Side-chain changes in a nanobody against an Archease domain-containing protein

The target is an Archease domain-containing protein from Actinomycetes.

Target sequence: MMTAADPTSGRDRAERGHRALPHTADLRIEAWAPTREGCLAEAVAATVEAFADPAGARPSREHLVELGGAGAEDRLVALLDEVVYRLDSAGEVPVATEVTWLPEGLRVRLAMADAASLAVTGAVPKAVTWHRLEFGGGPSGWRCAVTLDV

Starting nanobody, numbered sequentially along the chain: QVQLVESGGGSVQAGGSLRLSCAASGSTISKYFMAWFRQAPGKGREGVAVIFASGFYMDAVKGRFTISQDNAKNTLYLQMNSLKPEDTAMYYCAASNATSLDLGDLDPDDFDYWGQGTQVTVSS

Backbone model:
């Protein structure tokens, strides 16, 4: 029987070897504010602060981004995906964020600093996950919790 | 697509205050980078303030001027305090179609829509 799901059956590997191990380097962030827009802005700040110290950072560029999303959780994920995307693609992070809630999604202003200009304090997020995603409003305001792959 | 009309200019003595308004129509100002420029006699247009997630200002006006907007009224404002004779200029409201804007000195060429301007004259 040939096992198509086992690509590492080579003879040379019996005396020496390597393998990838499953890893889950997760970080969980929490953010809250009196409004849903404020909570989203705090979630962006928490994502950056998970790995970098933005204190005293001077933004050099601003982006005006329109994001989709049918519901609140979809929009939270879309926003944090945008942050991770810009970090990965351009080496920049938001140090100030303004969120506008629209019928079809979000309009977001992100004031960006070069990530290289910040002191690194933790693992850089690779992805936003849906695992145990929370975003909702209640008597004491809005709160979210997000699990990041790092 | 957006039309911009400034108002609130006038003559004031040094140390006084003025509030400029820029009423927008045809589109919502929240879609644009919105800024104030000014042009003094014999000079080119220079950026005064731009509204971002936080306001950015030219050095000469920091601490004295405040840019703000009211999305419900579709109006951009410039509150000008502690006015000086060197603030005398035609003031213009401007909007940019750009989805990104560098936060250095504002380049008038990056802005697509302009009002006709409102005159501010500050006497000593």
């Amino acid at each position: 029987m040939m096992t198509a799901a086992d690509p590492t059956s080579g003879r040379d590997r019996a005396e020496r070897g390597h393998r990838a191990l499953p890893h889950t380097a997760d970080l969980r962030i929490e953010a809250w504010a009196p409004t849903r827009e404020g909570c989203l802005a705090e979630a962006v700040a928490a994502t950056v602060e998970a790995f970098a110290d933005p204190a005293g950072a001077r933004p050099s560029r601003e982006h005006l981004v329109e994001l989709g999303g049918a519901g609140a959780e979809d929009r939270l994920v879309a926003l944090l995906d945008e942050v991770v995307y810009r970090l990965d693609s351009a080496g920049e992070v938001p140090v100030a964020t303004e969120v506008t809630w629209l019928p079809e999604g979000l309009r977001v202003r992100l004031a960006m600093a070069d990530a290289a200009s910040l002191a690194v304090t933790g693992a850089v997020p690779k992805a936003v996950t849906w695992h145990r995603l929370e975003f909702g409003g209640g008597p004491s305001g809005w709160r979210c919790a997000v699990t990041l792959d790092v | 697509q957006v039309q911009l009309v400034e108002s609130g200019g006038g003559s004031v003595q040094a140390g006084g205050s003025l509030r400029l308004s820029c009423a927008a129509s045809g589109s919502t100002i929240s879609k644009y980078f919105m800024a104030w420029f000014r042009q003094a006699p014999g000079k080119g247009r220079e950026g005064v303030a731009v509204i971002f997630a936080s306001g950015f200002y030219m050095d000469a006006v920091k601490g004295r001027f405040t840019i703000s907007q009211d999305n419900a009224k579709n109006t951009l404002y410039l509150q000008m305090n502690s006015l000086k004779p060197e603030d005398t200029a035609m003031y213009y409201c401007a909007a940019s179609n750009a989805t990104s804007l560098d936060l250095g000195d504002l380049d008038p060429d990056d802005f697509d829509y302009w009002g006709q301007g409102t005159q501010v004259t500050v006497s000593s």

None of these binders has been made or tested, and every structure and binding effect is a computed prediction.

1. Problem: Does F33W, in CDR1, make the binder stick better to the target? Solution: No, predicted binding is far worse. Phe33 rests against target Glu62, His63 and Leu64, whereas the tryptophan candidate has no reliable bound structure. The larger ring may not fit against this strand. The starting design remains the parent sequence.

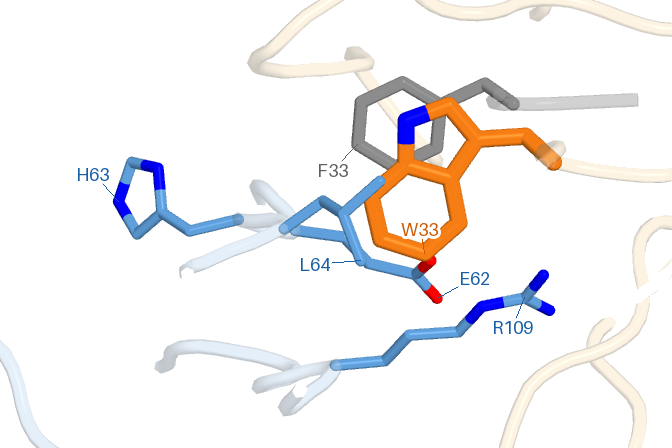
F33W near target Glu62, His63 and Leu64, with the old side chain gray, the new one orange and target residues blue. The close-ups each come from a single predicted structure, whose polar contacts are dashed; the text counts only contacts that most of the models share.

2. Problem: What would you expect from F52L, F56Y and M58G together in CDR2? Solution: Expect much stronger binding. Leu52 lies against target Glu62 as phenylalanine did. Phe56 only grazed target Pro59, and neither Tyr56 nor either residue at 58 holds a lasting contact. Binder Ala53 newly reaches target Arg109, perhaps because the loop settles differently, but no single change can be credited. This candidate becomes the parent sequence.

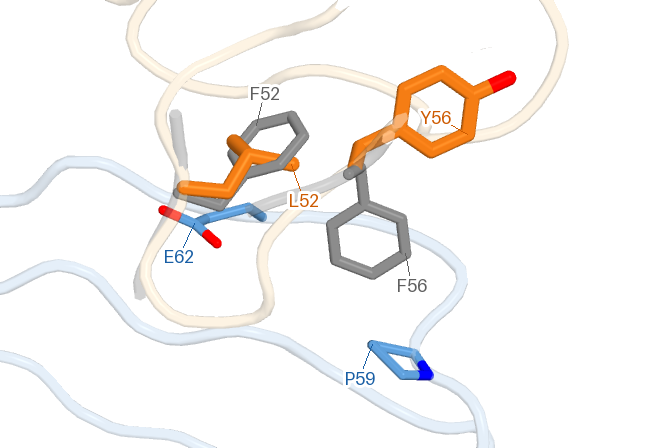
F52L and F56Y with target Pro59 and Glu62.

3. Problem: Does the A53I candidate, changed in CDR2, retain less affinity than the parent sequence? Solution: No, it is predicted to hold more. Ala53 makes a backbone hydrogen bond to target Glu62 and touches Ala96, Thr97 and Arg109. Isoleucine keeps all of this and also packs against target Glu62, Glu98, Leu110 and Ala111. Its branched, nonpolar side chain probably fills space across these strands that alanine leaves empty. A53I is carried forward.

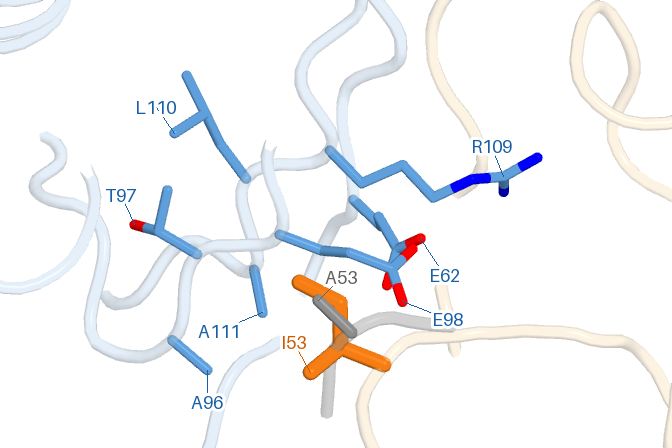
A53I among target Glu62, Ala96, Thr97, Glu98, Arg109, Leu110 and Ala111.

4. Problem: Does I53P in CDR2, with D109S and F111Y in CDR3, weaken binding? Solution: Yes, the predicted loss is large. Proline has no backbone NH to donate, and position 53 loses its hydrogen bond to target Glu62 along with its packing against Glu62, Leu110 and Ala111. Binder Lys62 also comes near the like-charged target Arg58. Binder positions 109 and 111 make no stable contact before or after, so proline is the likeliest cause, though it is not isolated. The parent sequence stands.

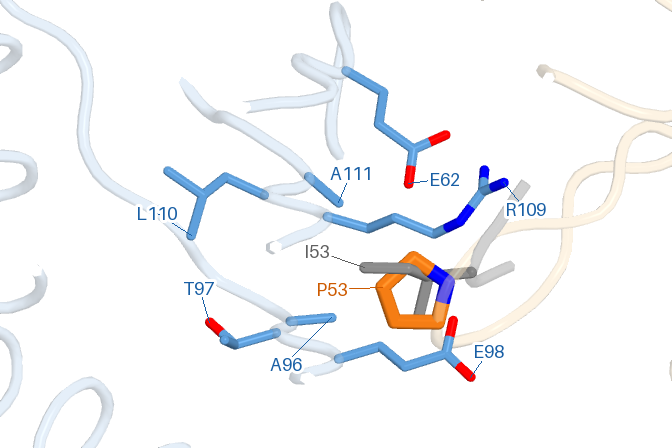
I53P with target Glu62, Ala96, Thr97, Glu98, Arg109, Leu110 and Ala111.

5. Problem: Is Y32F, in CDR1, likely to make the binder stickier? Solution: No, predicted binding is about the same. Position 32 hydrogen-bonds to target Arg109 through its backbone, which phenylalanine does equally well. The tyrosine hydroxyl appears dispensable. The parent sequence keeps Tyr32.

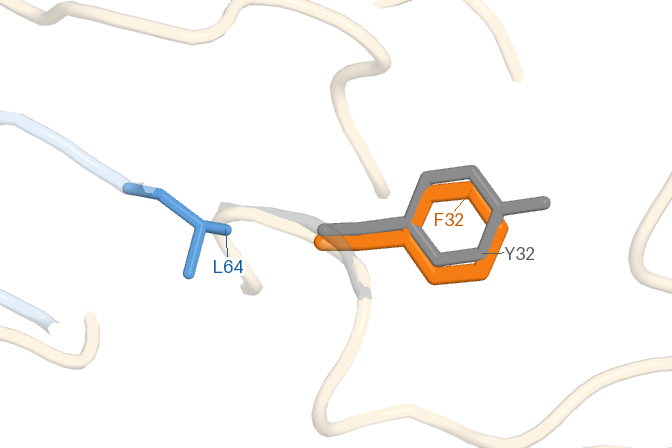
Y32F with target Leu64.

6. Problem: Say we put L52N and S54T into CDR2 and D109S into CDR3. Gain, loss or no real change? Solution: A predicted loss. Asn52 keeps leucine's contact with target Glu62 and adds a hydrogen bond to it. Thr54 brushes target Pro59 and Ala96, where serine had no regular partner, and binder position 109 remains out of contact. These contacts do not explain the loss, although a new hydrogen bond need not repay the cost of stripping water from polar groups. None of the changes is kept.

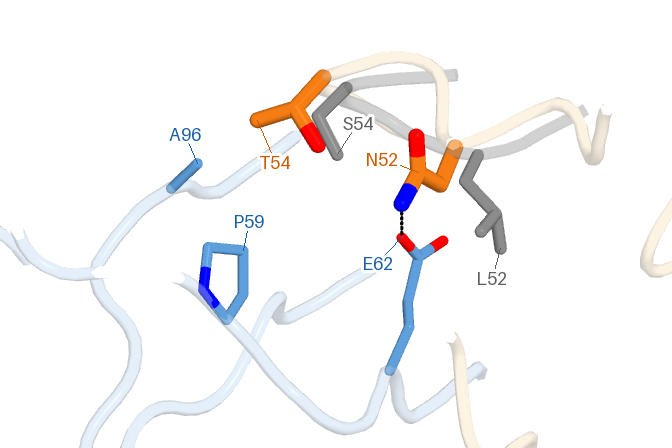
L52N and S54T with target Pro59, Glu62 and Ala96.

7. Problem: Does S54K in CDR2, with L106I and F111Y in CDR3, make the binder stick better? Solution: Yes, predicted binding improves. None of these positions touches the target consistently, before or after, so direct contacts offer no explanation. An effect on loop shape or overall charge is possible, but the changes cannot be judged separately. All three enter the parent sequence.

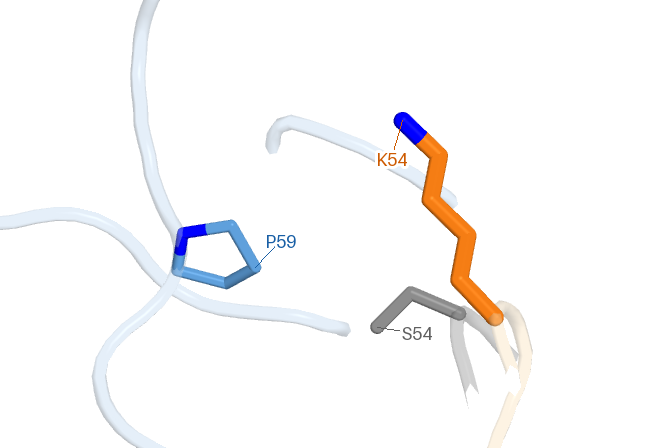
S54K with target Pro59.

8. Problem: What would you expect if F33P were applied to CDR1? Solution: Expect much weaker binding. The phenyl ring's packing against target Glu62, His63 and Leu64 disappears, and proline only skims target Arg109. Binder Ser30 also loses its hydrogen bond to target Arg107. Proline probably both leaves the strand uncovered and distorts the loop. Phe33 stays.

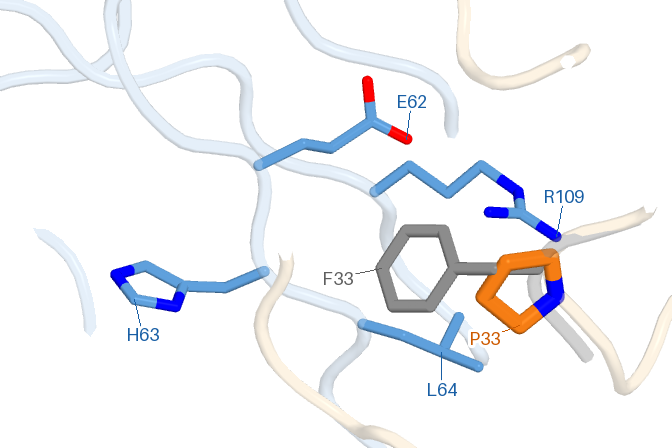
F33P with target Glu62, His63, Leu64 and Arg109.

9. Problem: Does a candidate with S30I and K31G in CDR1 and I53T in CDR2 retain less affinity than the parent sequence? Solution: Yes, it is predicted to retain less. Ile30 trades serine's hydrogen bonds to target Arg107 and Arg109 for packing against target Leu102 and Arg107. Lys31 lay against Arg107, while glycine scarcely meets it or Leu64. Thr53 adds a hydrogen bond to target Glu62 but no longer reaches Thr97, Glu98, Leu110 or Ala111. Binder Ser100 gains contact with target Arg61. The losses in both loops plausibly outweigh the gains, and the candidate is dropped.

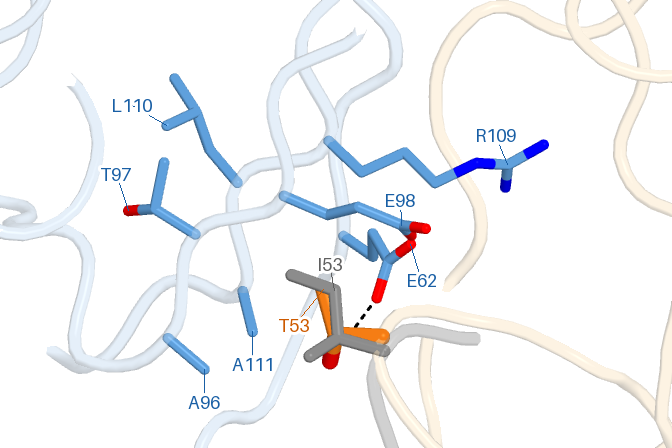
I53T with target Glu62, Ala96, Thr97, Glu98, Arg109, Leu110 and Ala111.

10. Problem: Do L52I and I53L in CDR2, with T99S in CDR3, weaken binding? Solution: Yes, according to the prediction. Ile52 still touches target Glu62, and Ser99 preserves threonine's backbone pairing with target Leu64. Leu53 keeps the backbone hydrogen bond to Glu62 but stops packing against target Glu62 and Leu110. Since leucine and isoleucine are isomers, shape may matter here, though the other changes could contribute. The parent sequence is unchanged.

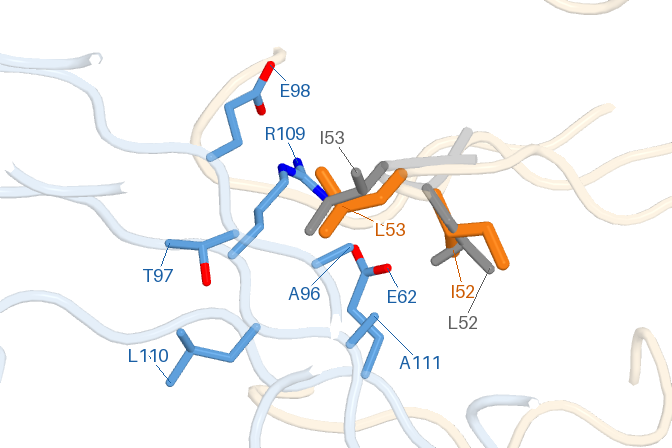
I53L and L52I with target Glu62, Ala96, Thr97, Glu98, Arg109, Leu110 and Ala111.

11. Problem: Are S30E in CDR1, L52Y in CDR2 and L101K in CDR3 likely to make the binder stickier? Solution: No, predicted binding hardly moves. Glu30 keeps the backbone hydrogen bond to target Arg109, but it only leans on Arg107, losing serine's hydrogen bond and forming no salt bridge. Tyr52 takes over leucine's contact with target Glu62, which binder Leu103 now touches too. Lys101 pairs with Glu62 backbone to backbone, as leucine did, which may explain why so different a side chain is tolerated. The changes are not adopted.

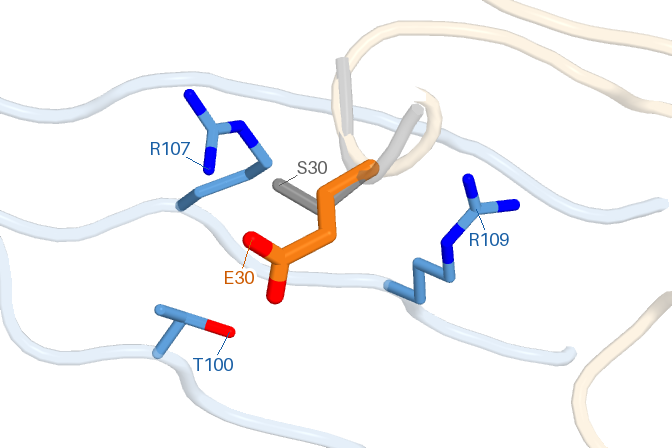
S30E with target Thr100, Arg107 and Arg109.

12. Problem: Say we engineer F33R into CDR1, and S100D and L101I into CDR3. Gain, loss or no real change? Solution: A large predicted loss. Arg33 forms a salt bridge with target Glu62, hydrogen-bonds to its backbone and still touches Leu64. However, it gives up packing against His63 and brings positive charge close to target Arg109. Asp100 keeps serine's hydrogen bond to His63 and also presses against it, while Ile101 preserves the backbone pairing with Glu62. Binder Ile53 loses touch with target Leu110. Exchanging the ring for a charge is the likeliest cause, though it is not tested alone. The parent sequence stands.

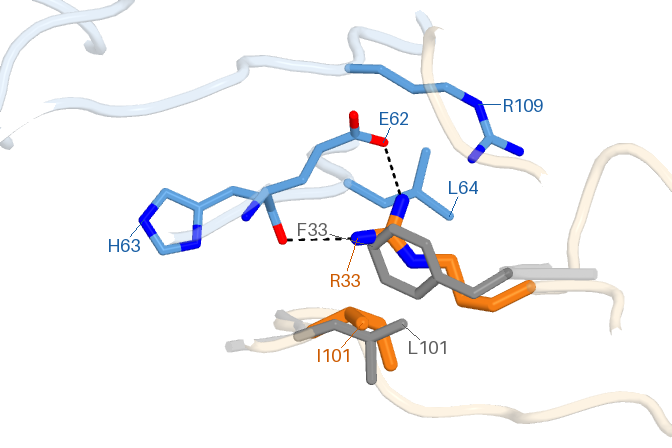
F33R and L101I with target Glu62, His63, Leu64 and Arg109.

13. Problem: Does F33Y in CDR1, with S100G and L103V in CDR3, make the binder stick better? Solution: No, predicted binding is worse. Tyr33 gains hydrogen bonds to the target backbone at Glu62 and Leu64 but loses packing against His63. Gly100 lacks serine's hydrogen bond to His63 and only grazes target Arg61, Glu62 and His63. Val103 keeps leucine's backbone pairing with target Ser60 and its packing against Ser60 and Arg61, but falls short of Pro59. Each change gives something up, so any could contribute. None is kept.

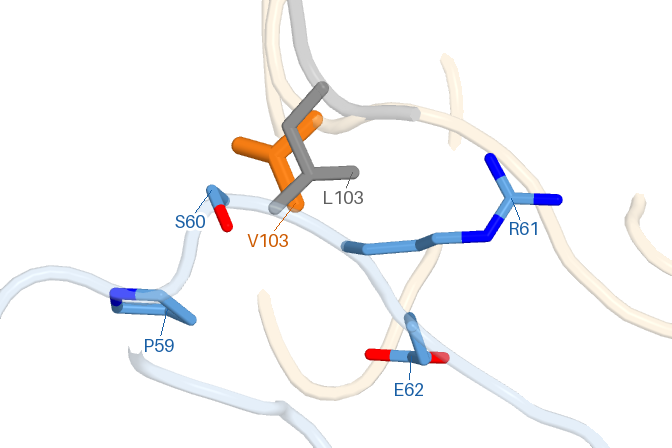
L103V with target Pro59, Ser60, Arg61 and Glu62.

14. Problem: What would you expect from L52G and G58M in CDR2, with Y111F in CDR3? Solution: Expect roughly unchanged binding. Gly52 gives up leucine's packing and makes only faint contact with target Glu62 and Arg109. Binder Tyr56 now hydrogen-bonds to Glu62, which may compensate. Binder positions 58 and 111 return to their starting residues and still have no firm partner. The parent sequence is retained.

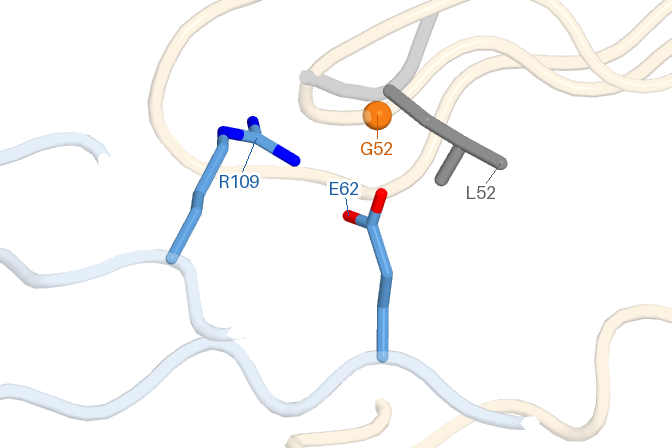
L52G with target Glu62 and Arg109.

15. Problem: Does a candidate with K31S and Y32F in CDR1 and L52V in CDR2 retain less affinity than the parent sequence? Solution: No, predicted affinity is about the same. Ser31 replaces lysine's packing against target Arg107 with light touches on Leu64, Glu66 and Arg107. Phe32 keeps the backbone hydrogen bond to target Arg109, and Val52 still meets Glu62. The lysine contact therefore seems to contribute little. The parent sequence stays as it is.

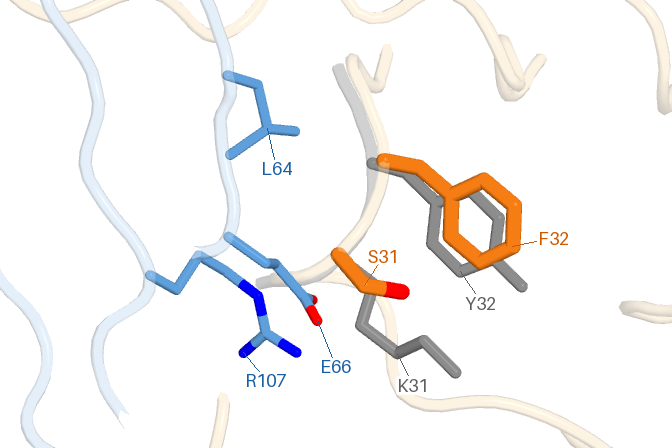
K31S and Y32F with target Leu64, Glu66 and Arg107.

16. Problem: Does F33Y alone, in CDR1, weaken binding? Solution: Yes, it is predicted to. As in candidate 13, tyrosine packs against target Glu62 and Leu64 and hydrogen-bonds to their backbone, but loses contact with His63. Here the change is isolated, so one added hydroxyl is enough to lower predicted binding. It may shift the ring away from a snug fit. Phe33 is kept.

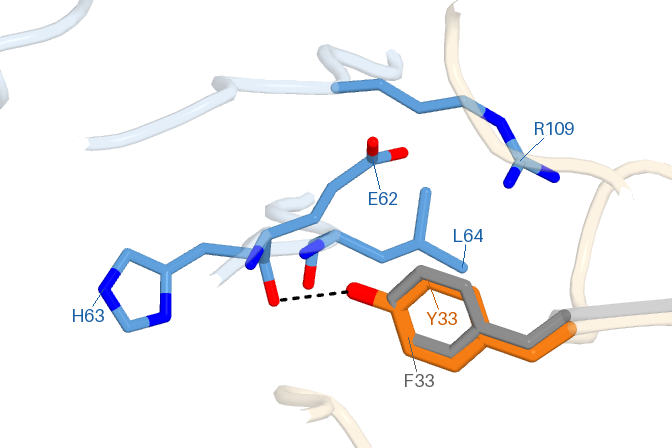
F33Y with target Glu62, His63, Leu64 and Arg109.

The best design is candidate 7, which carries F52L, A53I, S54K, F56Y, M58G, L106I and F111Y. It has a confidently modelled interface and is predicted to bind far better than the starting nanobody.

Final sequence: QVQLVESGGGSVQAGGSLRLSCAASGSTISKYFMAWFRQAPGKGREGVAVILIKGYYGDAVKGRFTISQDNAKNTLYLQMNSLKPEDTAMYYCAASNATSLDLGDIDPDDYDYWGQGTQVTVSS

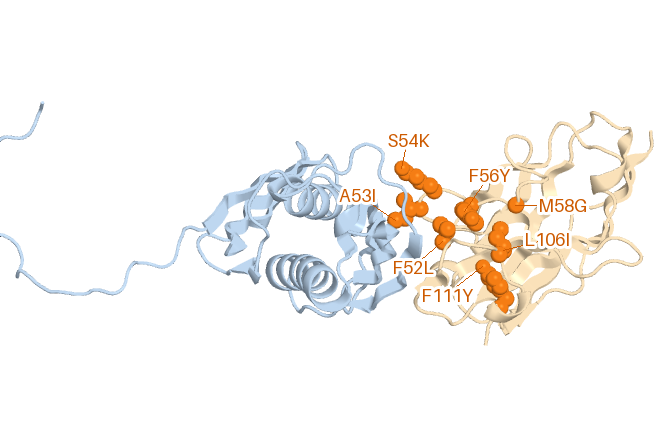
The whole final complex, with the target pale blue, the binder pale orange and side chains that differ from the start shown as orange spheres.

Against this target, the predictions favor a binder that pairs with an exposed strand and packs closely beside it. The CDR3 backbone at Thr99, Leu101 and Leu103 hydrogen-bonds to that of target Leu64, Glu62 and Ser60, and this pairing survives side-chain replacement. It is supported by binder Ser100 hydrogen-bonding to target His63, Asp102 forming a salt bridge with target Arg61, and the Leu103 side chain reaching target Pro59. In CDR1, Ser30 hydrogen-bonds to target Arg107, and the backbone at 30 and 32 holds target Arg109.

The clearest predicted preferences are for phenylalanine at binder position 33, covering target Glu62, His63 and Leu64, and isoleucine at 53, bridging from Glu62 to the strands bearing Ala96 and Arg109. Binder positions 31, 32, 52 and 101 appear more forgiving. The predictions disfavor tryptophan, tyrosine and proline at 33. With less certainty, because other changes accompany them, they also disfavor arginine at 33 and proline, threonine or leucine at 53. At these two positions, they favor a close nonpolar fit over extra hydrogen bonds or charges.